# Designing a minibinder against a DUF6894 domain-containing protein

The target is a DUF6894 domain-containing protein from unclassified Rhizobium.

Target sequence: MHGASMPLFFFNLRRQERHEIDHEGIAFDTLEDAREDAVNSLREIVADELRAGRSVDLTAIEIADNRGEIVAVVTIEEAVLKPLSEGAA

Starting binder: MEFRELTQEERDELRAEARQYVRGLSQKLQRHFLRKVRVLLHRPGGPPDLDFYVETLRESMEADGISEEDIEAVIEAFRRFFDRYLDYVARLQ

The predicted pose of the binder on its target:
Amino acid sequence: MHGASMPLFFFNLRRQERHEIDHEGIAFDTLEDAREDAVNSLREIVADELRAGRSVDLTAIEIADNRGEIVAVVTIEEAVLKPLSEGAA
Amino acid sequence: MEFRELTQEERDELRAEARQYVRGLSQKLQRHFLRKVRVLLHRPGGPPDLDFYVETLRESMEADGISEEDIEAVIEAFRRFFDRYLDYVARLQ
Repeated sequence: MHGASMPLFFFNLRRQERHEIDHEGIAFDTLEDAREDAVNSLREIVADELRAGRSVDLTAIEIADNRGEIVAVVTIEEAVLKPLSEGAA
Repeated sequence: MEFRELTQEERDELRAEARQYVRGLSQKLQRHFLRKVRVLLHRPGGPPDLDFYVETLRESMEADGISEEDIEAVIEAFRRFFDRYLDYVARLQ
């Protein structure tokens, strides 16, 4: 009746020694769309750090719903490391 | 000139402000913008490469079939937000 027309998802960044909370959120129609967005952003963050010659300490993006419950986790392992190890020769 | 890392409080402020830069645009355009903002705000420091951010943002929108007019609107919003981001990281040293 009131409030947002689509559910909000919150994208928290988990680093080796800290956790960066997203208090703003972004509306998506489905969790699947939000998860795809997180995969893309995780890859972009890693690419930026690699271009700068820095080590990457980002380990995951956690997707929370508006109750604060973690409804999905996108890890650097699944979004970056697996695709690299499975690359075609 | 040096570029420092944002504090968590500053990151929260900029994240909340970022949505205003794209209020008049469709939800699809806002998602492209906000994803790039997320990438920018999580930099540990050092000079950011605006041209790289703009290039990759344009490429993602082109791949999504977004019109040239809409792409330019999002890019312009990102450039303005980037100036705001620079106010935080270049001034508070």

Every structure and effect described here comes from computer models, and no experiment has yet checked any of them.

## The loop and helix 3 near target Arg51

Step 1 replaces the binder's Asp49, in the loop leading into helix 3, with threonine: D49T. Predicted affinity class for D49T: compromised. Asp49 forms a salt bridge with the target's Arg51, while Thr49 has no steady contact with the target. Threonine carries no charge to offer an arginine, which is a plausible reason for the loss. The starting design stays the current lead.

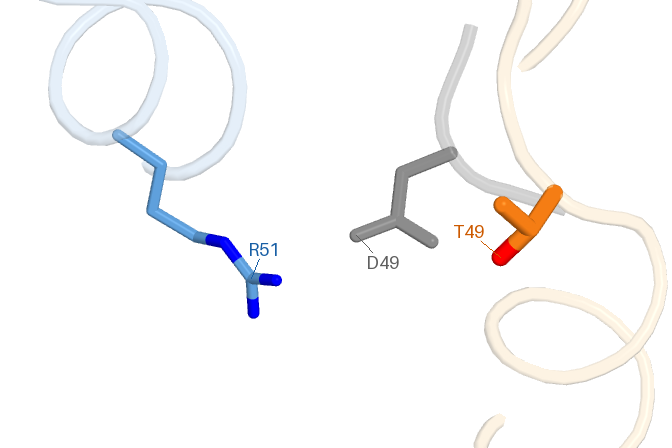
Close-up of D49T, with the old side chain gray, the new one orange and the target's Arg51 blue. The close-ups each come from a single predicted structure, whose polar contacts are dashed; the text counts only contacts that most of the models share.

Step 2 turns to Phe52, at the start of helix 3, and makes it aspartate: F52D. Carrying F52D, the binder is predicted to attach to the target with about equal firmness. Phe52 lies against the target's Arg51, and Asp52 finds no steady partner. The neighboring Asp49 also loses its salt bridge with Arg51 in this model, yet no penalty follows. That weakens the simple reading of step 1, and the contacts don't settle how much the bridge is worth. The change is not carried forward.

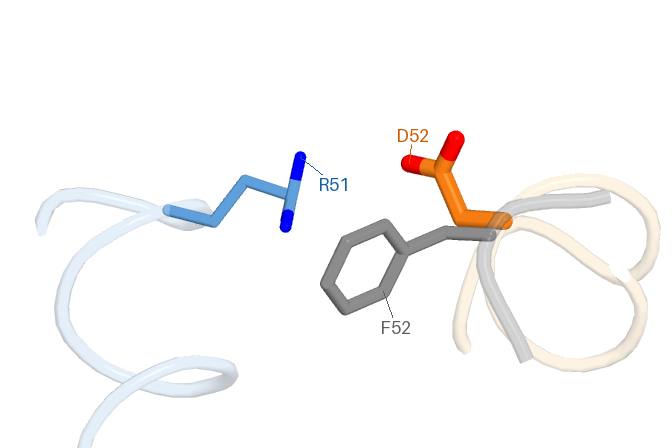
Close-up of F52D beside the target's Arg51.

## Helix 1 beside target Glu20

Step 3 reverses a charge on helix 1, turning the binder's Arg11 into glutamate: R11E. One would expect the R11E variant to bind the target more weakly than the current lead. Arg11 only grazes the target's Glu20, but its positive charge suits that neighbor. Glu11 puts a second negative charge close by, and repulsion between the two probably contributes to the loss. The starting design remains the lead.

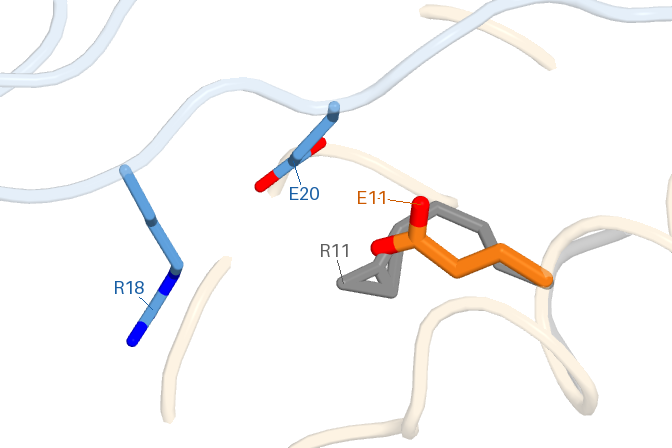
Close-up of R11E near the target's Arg18 and Glu20.

## Helix 2 and the loop after it

Step 4 changes Arg31, on helix 2, to tyrosine: R31Y. Here's what R31Y is predicted to do to this binder: it lowers affinity. Arg31 rests on the target's Phe28. Tyr31 leaves Phe28, settles against Met6 and hydrogen-bonds to the backbone of Ala27. The new contacts don't seem to make up for losing the one with Phe28, though other contacts shift too, including a lost salt bridge between the binder's Arg35 and the target's Glu44. Arg31 is kept.

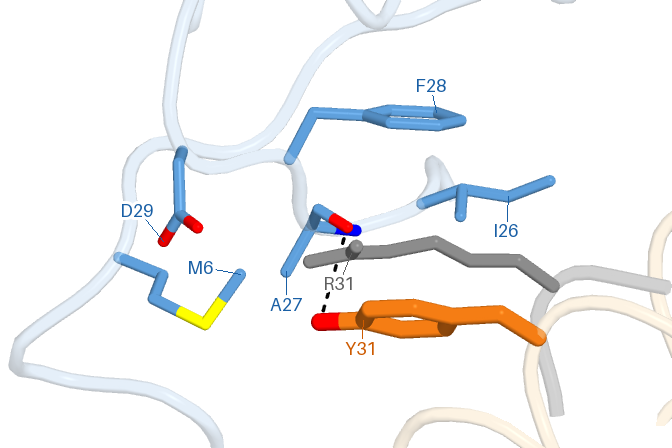
Close-up of R31Y among the target's Met6, Ile26, Ala27, Phe28 and Asp29.

Step 5 gives the neighboring Gln27, also on helix 2, a negative charge: Q27E. Predicted affinity class for Q27E: essentially unaltered. Gln27 lies against the target's Met6, and Glu27 makes only a glancing contact with it. Met6 is uncharged, so it gives the new charge nothing to pair with, and the original contact probably contributes little. The lead does not change.

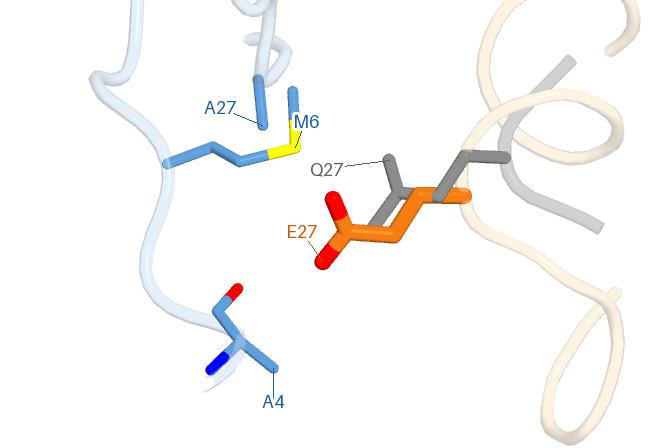
Close-up of Q27E near the target's Ala4, Met6 and Ala27.

Step 6 swaps Val39, further along helix 2, for histidine: V39H. Carrying V39H, the binder is expected to attach to the target less firmly. Val39 packs against the target's Glu44 and Ile45, whereas His39 keeps only the contact with Glu44. Valine is the greasier side chain and so the better match for Ile45, which may explain the drop. Val39 stays in the lead.

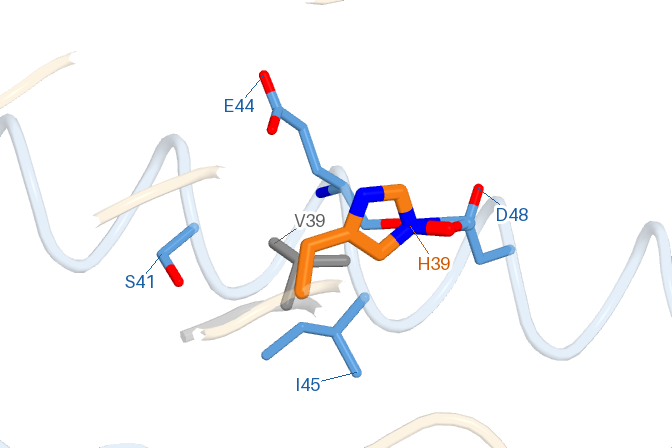
Close-up of V39H beside the target's Ser41, Glu44, Ile45 and Asp48.

Step 7 moves to Arg43, in the loop just after helix 2, and makes it phenylalanine: R43F. One would expect the R43F variant to bind the target more weakly than the current lead. Arg43 forms a salt bridge with the target's Asp48, even though the target's positively charged Arg54 is also close. Phe43 merely grazes Glu49, Ala52 and Arg54. It has no charge to answer Asp48, the likeliest reason for the loss. Arg43 is retained.

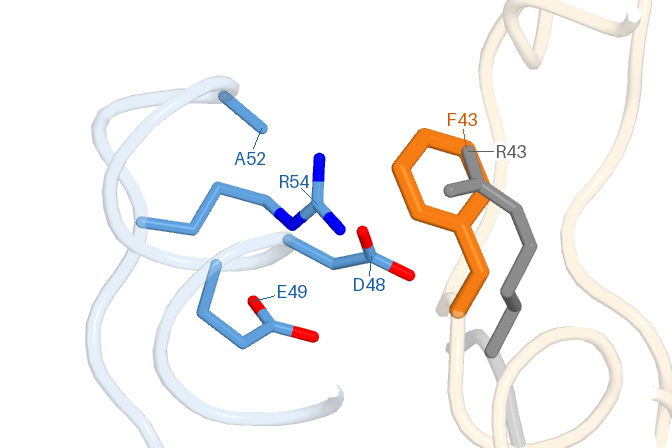
Close-up of R43F near the target's Asp48, Glu49, Ala52 and Arg54.

Step 8 replaces His42, at the end of helix 2, with arginine: H42R. Here's what H42R is predicted to do to this binder: it lowers affinity. His42 packs on the target's Leu13 and Glu20, hydrogen-bonds to Glu20, and makes a hydrogen bond to Arg15 through its own backbone. Arg42 keeps only the packing on Leu13. An arginine could in principle pair with Glu20, but the model shows no such contact, and losing this cluster probably costs binding. The starting design is still the lead.

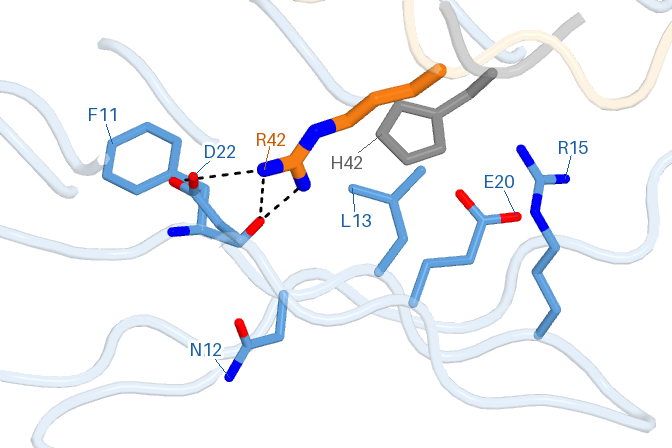
Close-up of H42R with the target's Phe11, Asn12, Leu13, Arg15, Glu20 and Asp22.

## Helix 3 and the glycine loop near Asp48 and Arg54

Step 9 takes the hydroxyl group off Tyr53, on helix 3: Y53F. Predicted affinity class for Y53F: greatly improved. Tyr53 both packs on the target's Asp48 and hydrogen-bonds to it, while Phe53 keeps only the packing. The binder's Gly45 also gains a backbone hydrogen bond to the target's Arg54. These contacts don't explain so large a gain; at most they suggest that the tyrosine's hydrogen bond isn't needed. Y53F is carried forward, and the design containing it becomes the current lead.

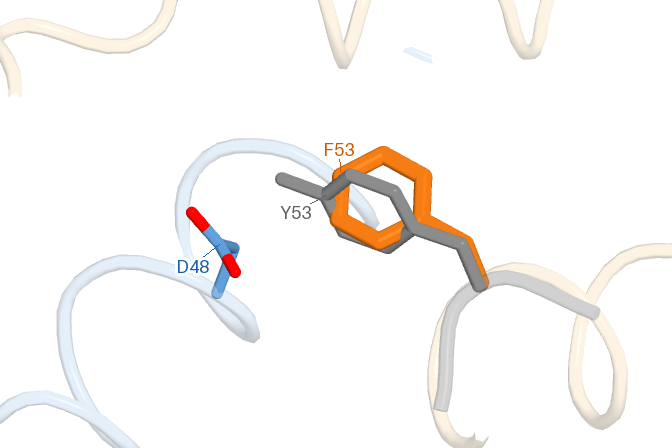
Close-up of Y53F beside the target's Asp48.

Step 10 puts a side chain on Gly46, in the loop after helix 2: G46N. Carrying G46N, the binder is predicted to attach to the target much less firmly. Gly46 only brushes the target's Arg54, and Asn46 has no steady contact at all, so the direct loss is small. The added bulk may disturb the loop, but that is a guess. Several contacts further away also disappear, among them the hydrogen bond between the binder's Asp12 and the target's His23. The lead keeps its glycine.

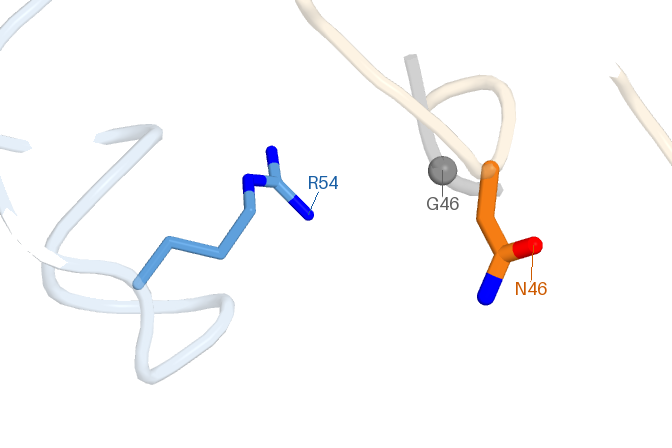
Close-up of G46N near the target's Arg54.

## Helix 2 and the N-terminal loop

Step 11 returns to helix 2 and changes Arg38 to histidine: R38H. One would expect the R38H variant to bind the target more weakly than the current lead. Arg38 packs on the target's Phe11, forms a salt bridge with Asp37 and hydrogen-bonds to Ser41. His38 still packs on Phe11 and gains a hydrogen bond to its backbone, but loses the other two partners. Histidine is shorter and mostly uncharged at neutral pH, so it probably replaces arginine poorly beside Asp37. Arg38 is kept.

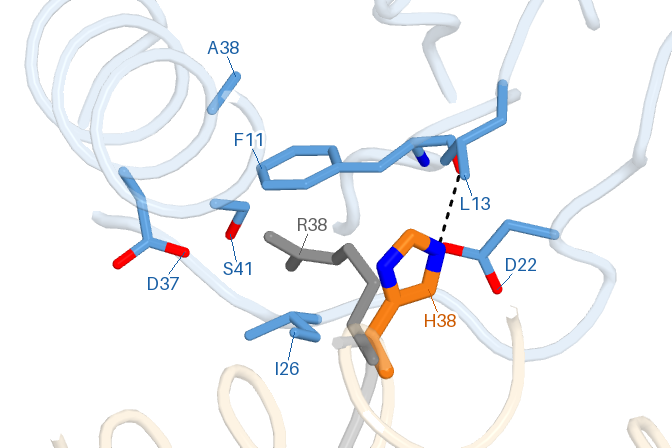
Close-up of R38H among the target's Phe11, Leu13, Asp22, Ile26, Asp37, Ala38 and Ser41.

Step 12 exchanges Glu5, in the N-terminal loop, for tyrosine: E5Y. Here's what E5Y is predicted to do to this binder: it leaves affinity about where it was. Glu5 has a salt bridge with the target's Arg18 but sits near the like-charged Glu20. Tyr5 packs on both residues and hydrogen-bonds to Glu20. Losing the salt bridge while escaping the repulsion may roughly balance out. The lead stands, with Glu5 in place.

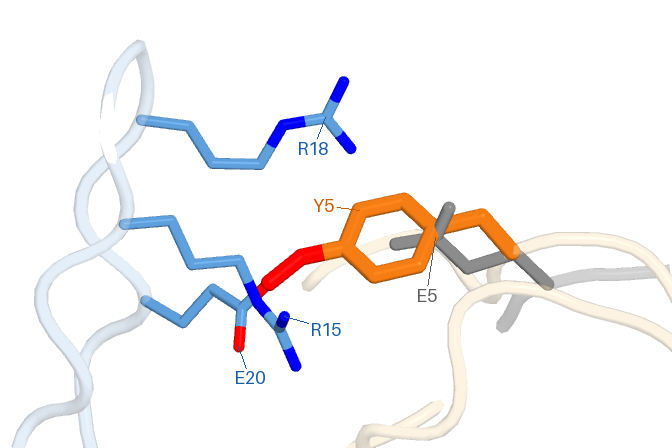
Close-up of E5Y near the target's Arg15, Arg18 and Glu20.

Step 13 revisits Arg31 on helix 2, this time with serine: R31S. Predicted affinity class for R31S: severely compromised. In the current lead, Arg31 packs on the target's Phe28 and hydrogen-bonds to the backbone of Ala27. Ser31 barely reaches Ala27 and loses Phe28 altogether. Serine is probably too small to fill the arginine's place. Tyrosine also loses the Phe28 contact here, so both results fit a need for that contact. Arg31 remains.

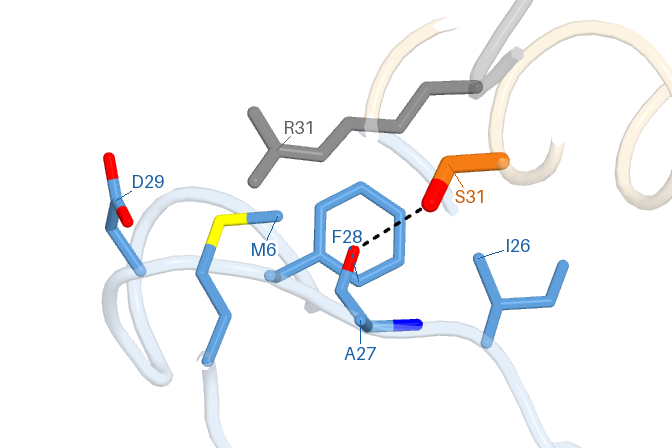
Close-up of R31S among the target's Met6, Ile26, Ala27, Phe28 and Asp29.

## Facing the target's Glu44 and Asp48

Step 14 replaces Lys36, on helix 2, with methionine: K36M. Carrying K36M, the binder is predicted to attach to the target more firmly. Lys36 forms a salt bridge with the target's Glu44, and Met36 barely meets that residue. Elsewhere, the binder's Phe52 gains packing on Ala47 and Asp48, while Arg35 loses a salt bridge with Asp37. The contacts don't clearly explain the gain, though the lysine's charge is evidently not required in the model. K36M is carried forward, so the current lead now holds Y53F/K36M.

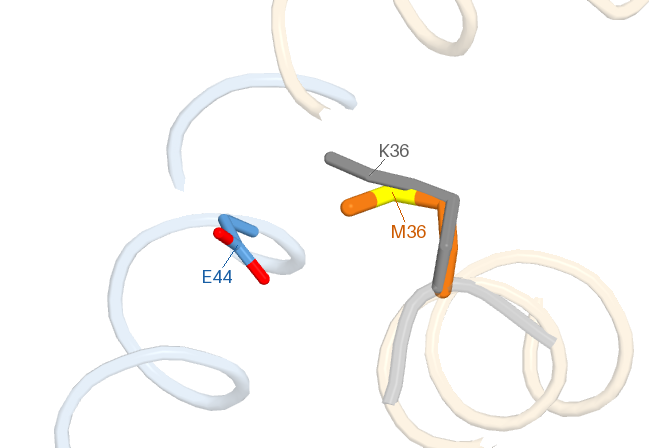
Close-up of K36M beside the target's Glu44.

Step 15 tries the other large aromatic at Arg43, in the loop after helix 2: R43Y. One would expect the R43Y variant to bind the target far more weakly than the current lead. Arg43 has its salt bridge with the target's Asp48. Tyr43 packs on Asp48 and Arg54 and hydrogen-bonds to both, so it is hardly short of contacts. Like phenylalanine, though, it lacks the positive charge, which again looks like the likeliest reason. Arg43 stays.

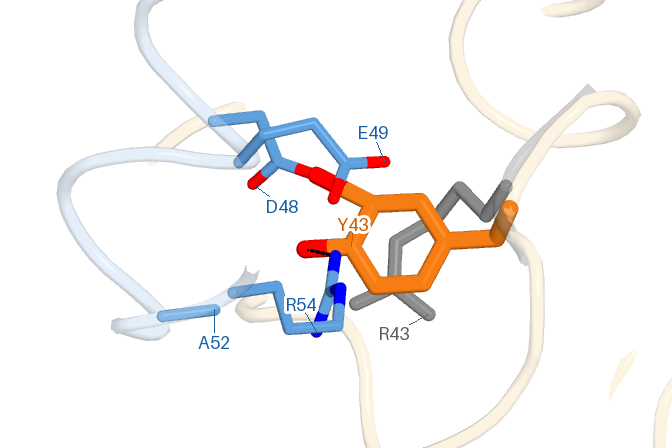
Close-up of R43Y near the target's Asp48, Glu49, Ala52 and Arg54.

## Helix 1 beside target Glu24

Step 16 neutralizes Arg19, on helix 1: R19Q. Here's what R19Q is predicted to do to this binder: it keeps affinity about the same. Arg19 packs on the target's Glu24, forms a salt bridge with it and hydrogen-bonds to the backbone of Gly25. Gln19 retains only the packing. The arginine's polar contacts therefore seem to add little here. The lead is unchanged.

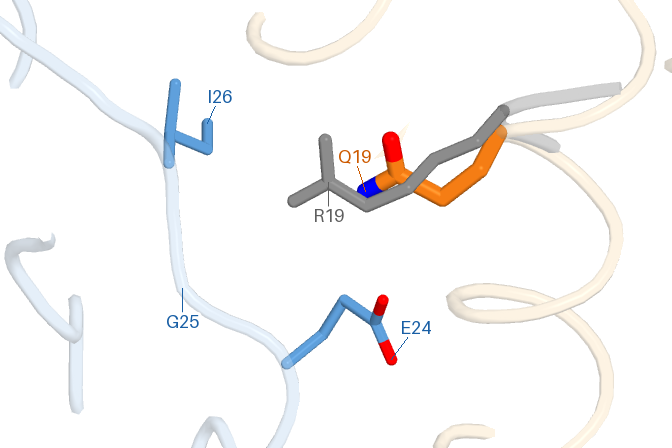
Close-up of R19Q beside the target's Glu24, Gly25 and Ile26.

The best design overall is the starting binder with Y53F/K36M, and it is predicted to bind far better than the start.

Final binder: MEFRELTQEERDELRAEARQYVRGLSQKLQRHFLRMVRVLLHRPGGPPDLDFFVETLRESMEADGISEEDIEAVIEAFRRFFDRYLDYVARLQ

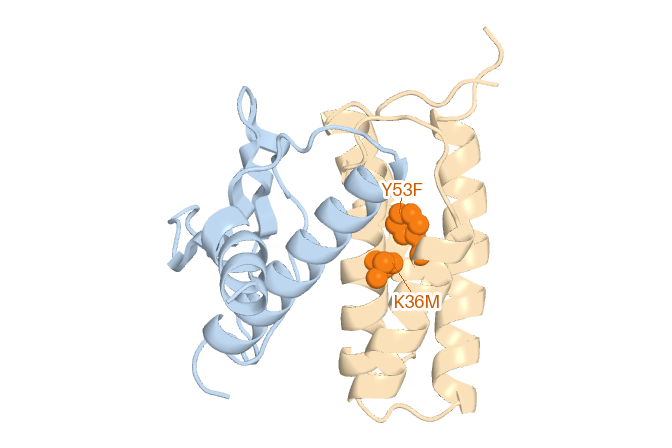
The whole final complex, with the target pale blue, the binder pale orange and the side chains that differ from the start shown as orange spheres.

## What this target wants from a binder

The predictions favor a helix 2 that mixes charge with packing. Arginine suits position 31, where it meets Phe28 and both tyrosine and serine do worse. Arginine also suits position 38, between Phe11 and Asp37. Valine fits position 39 beside Ile45, and histidine fits position 42 between Leu13 and Glu20. Just past the helix, position 43 needs a positive charge for Asp48; neither aromatic replaces it, even when tyrosine makes new contacts. Position 46 is best left as glycine.

More polar contact is not always better. Phenylalanine beats tyrosine at position 53, and methionine beats lysine at position 36, although each change gives up a polar contact with the target. The reasons remain unclear. Positions 5 and 19 tolerate the changes tried, as do 27 and 52, though those two were tested only before the lead changed.

What to avoid is a negative charge at position 11, close to Glu20, and the loss of positive charge facing Asp37 or Asp48. Aspartate looks preferable to threonine at position 49, but its salt bridge with Arg51 may not be the whole reason.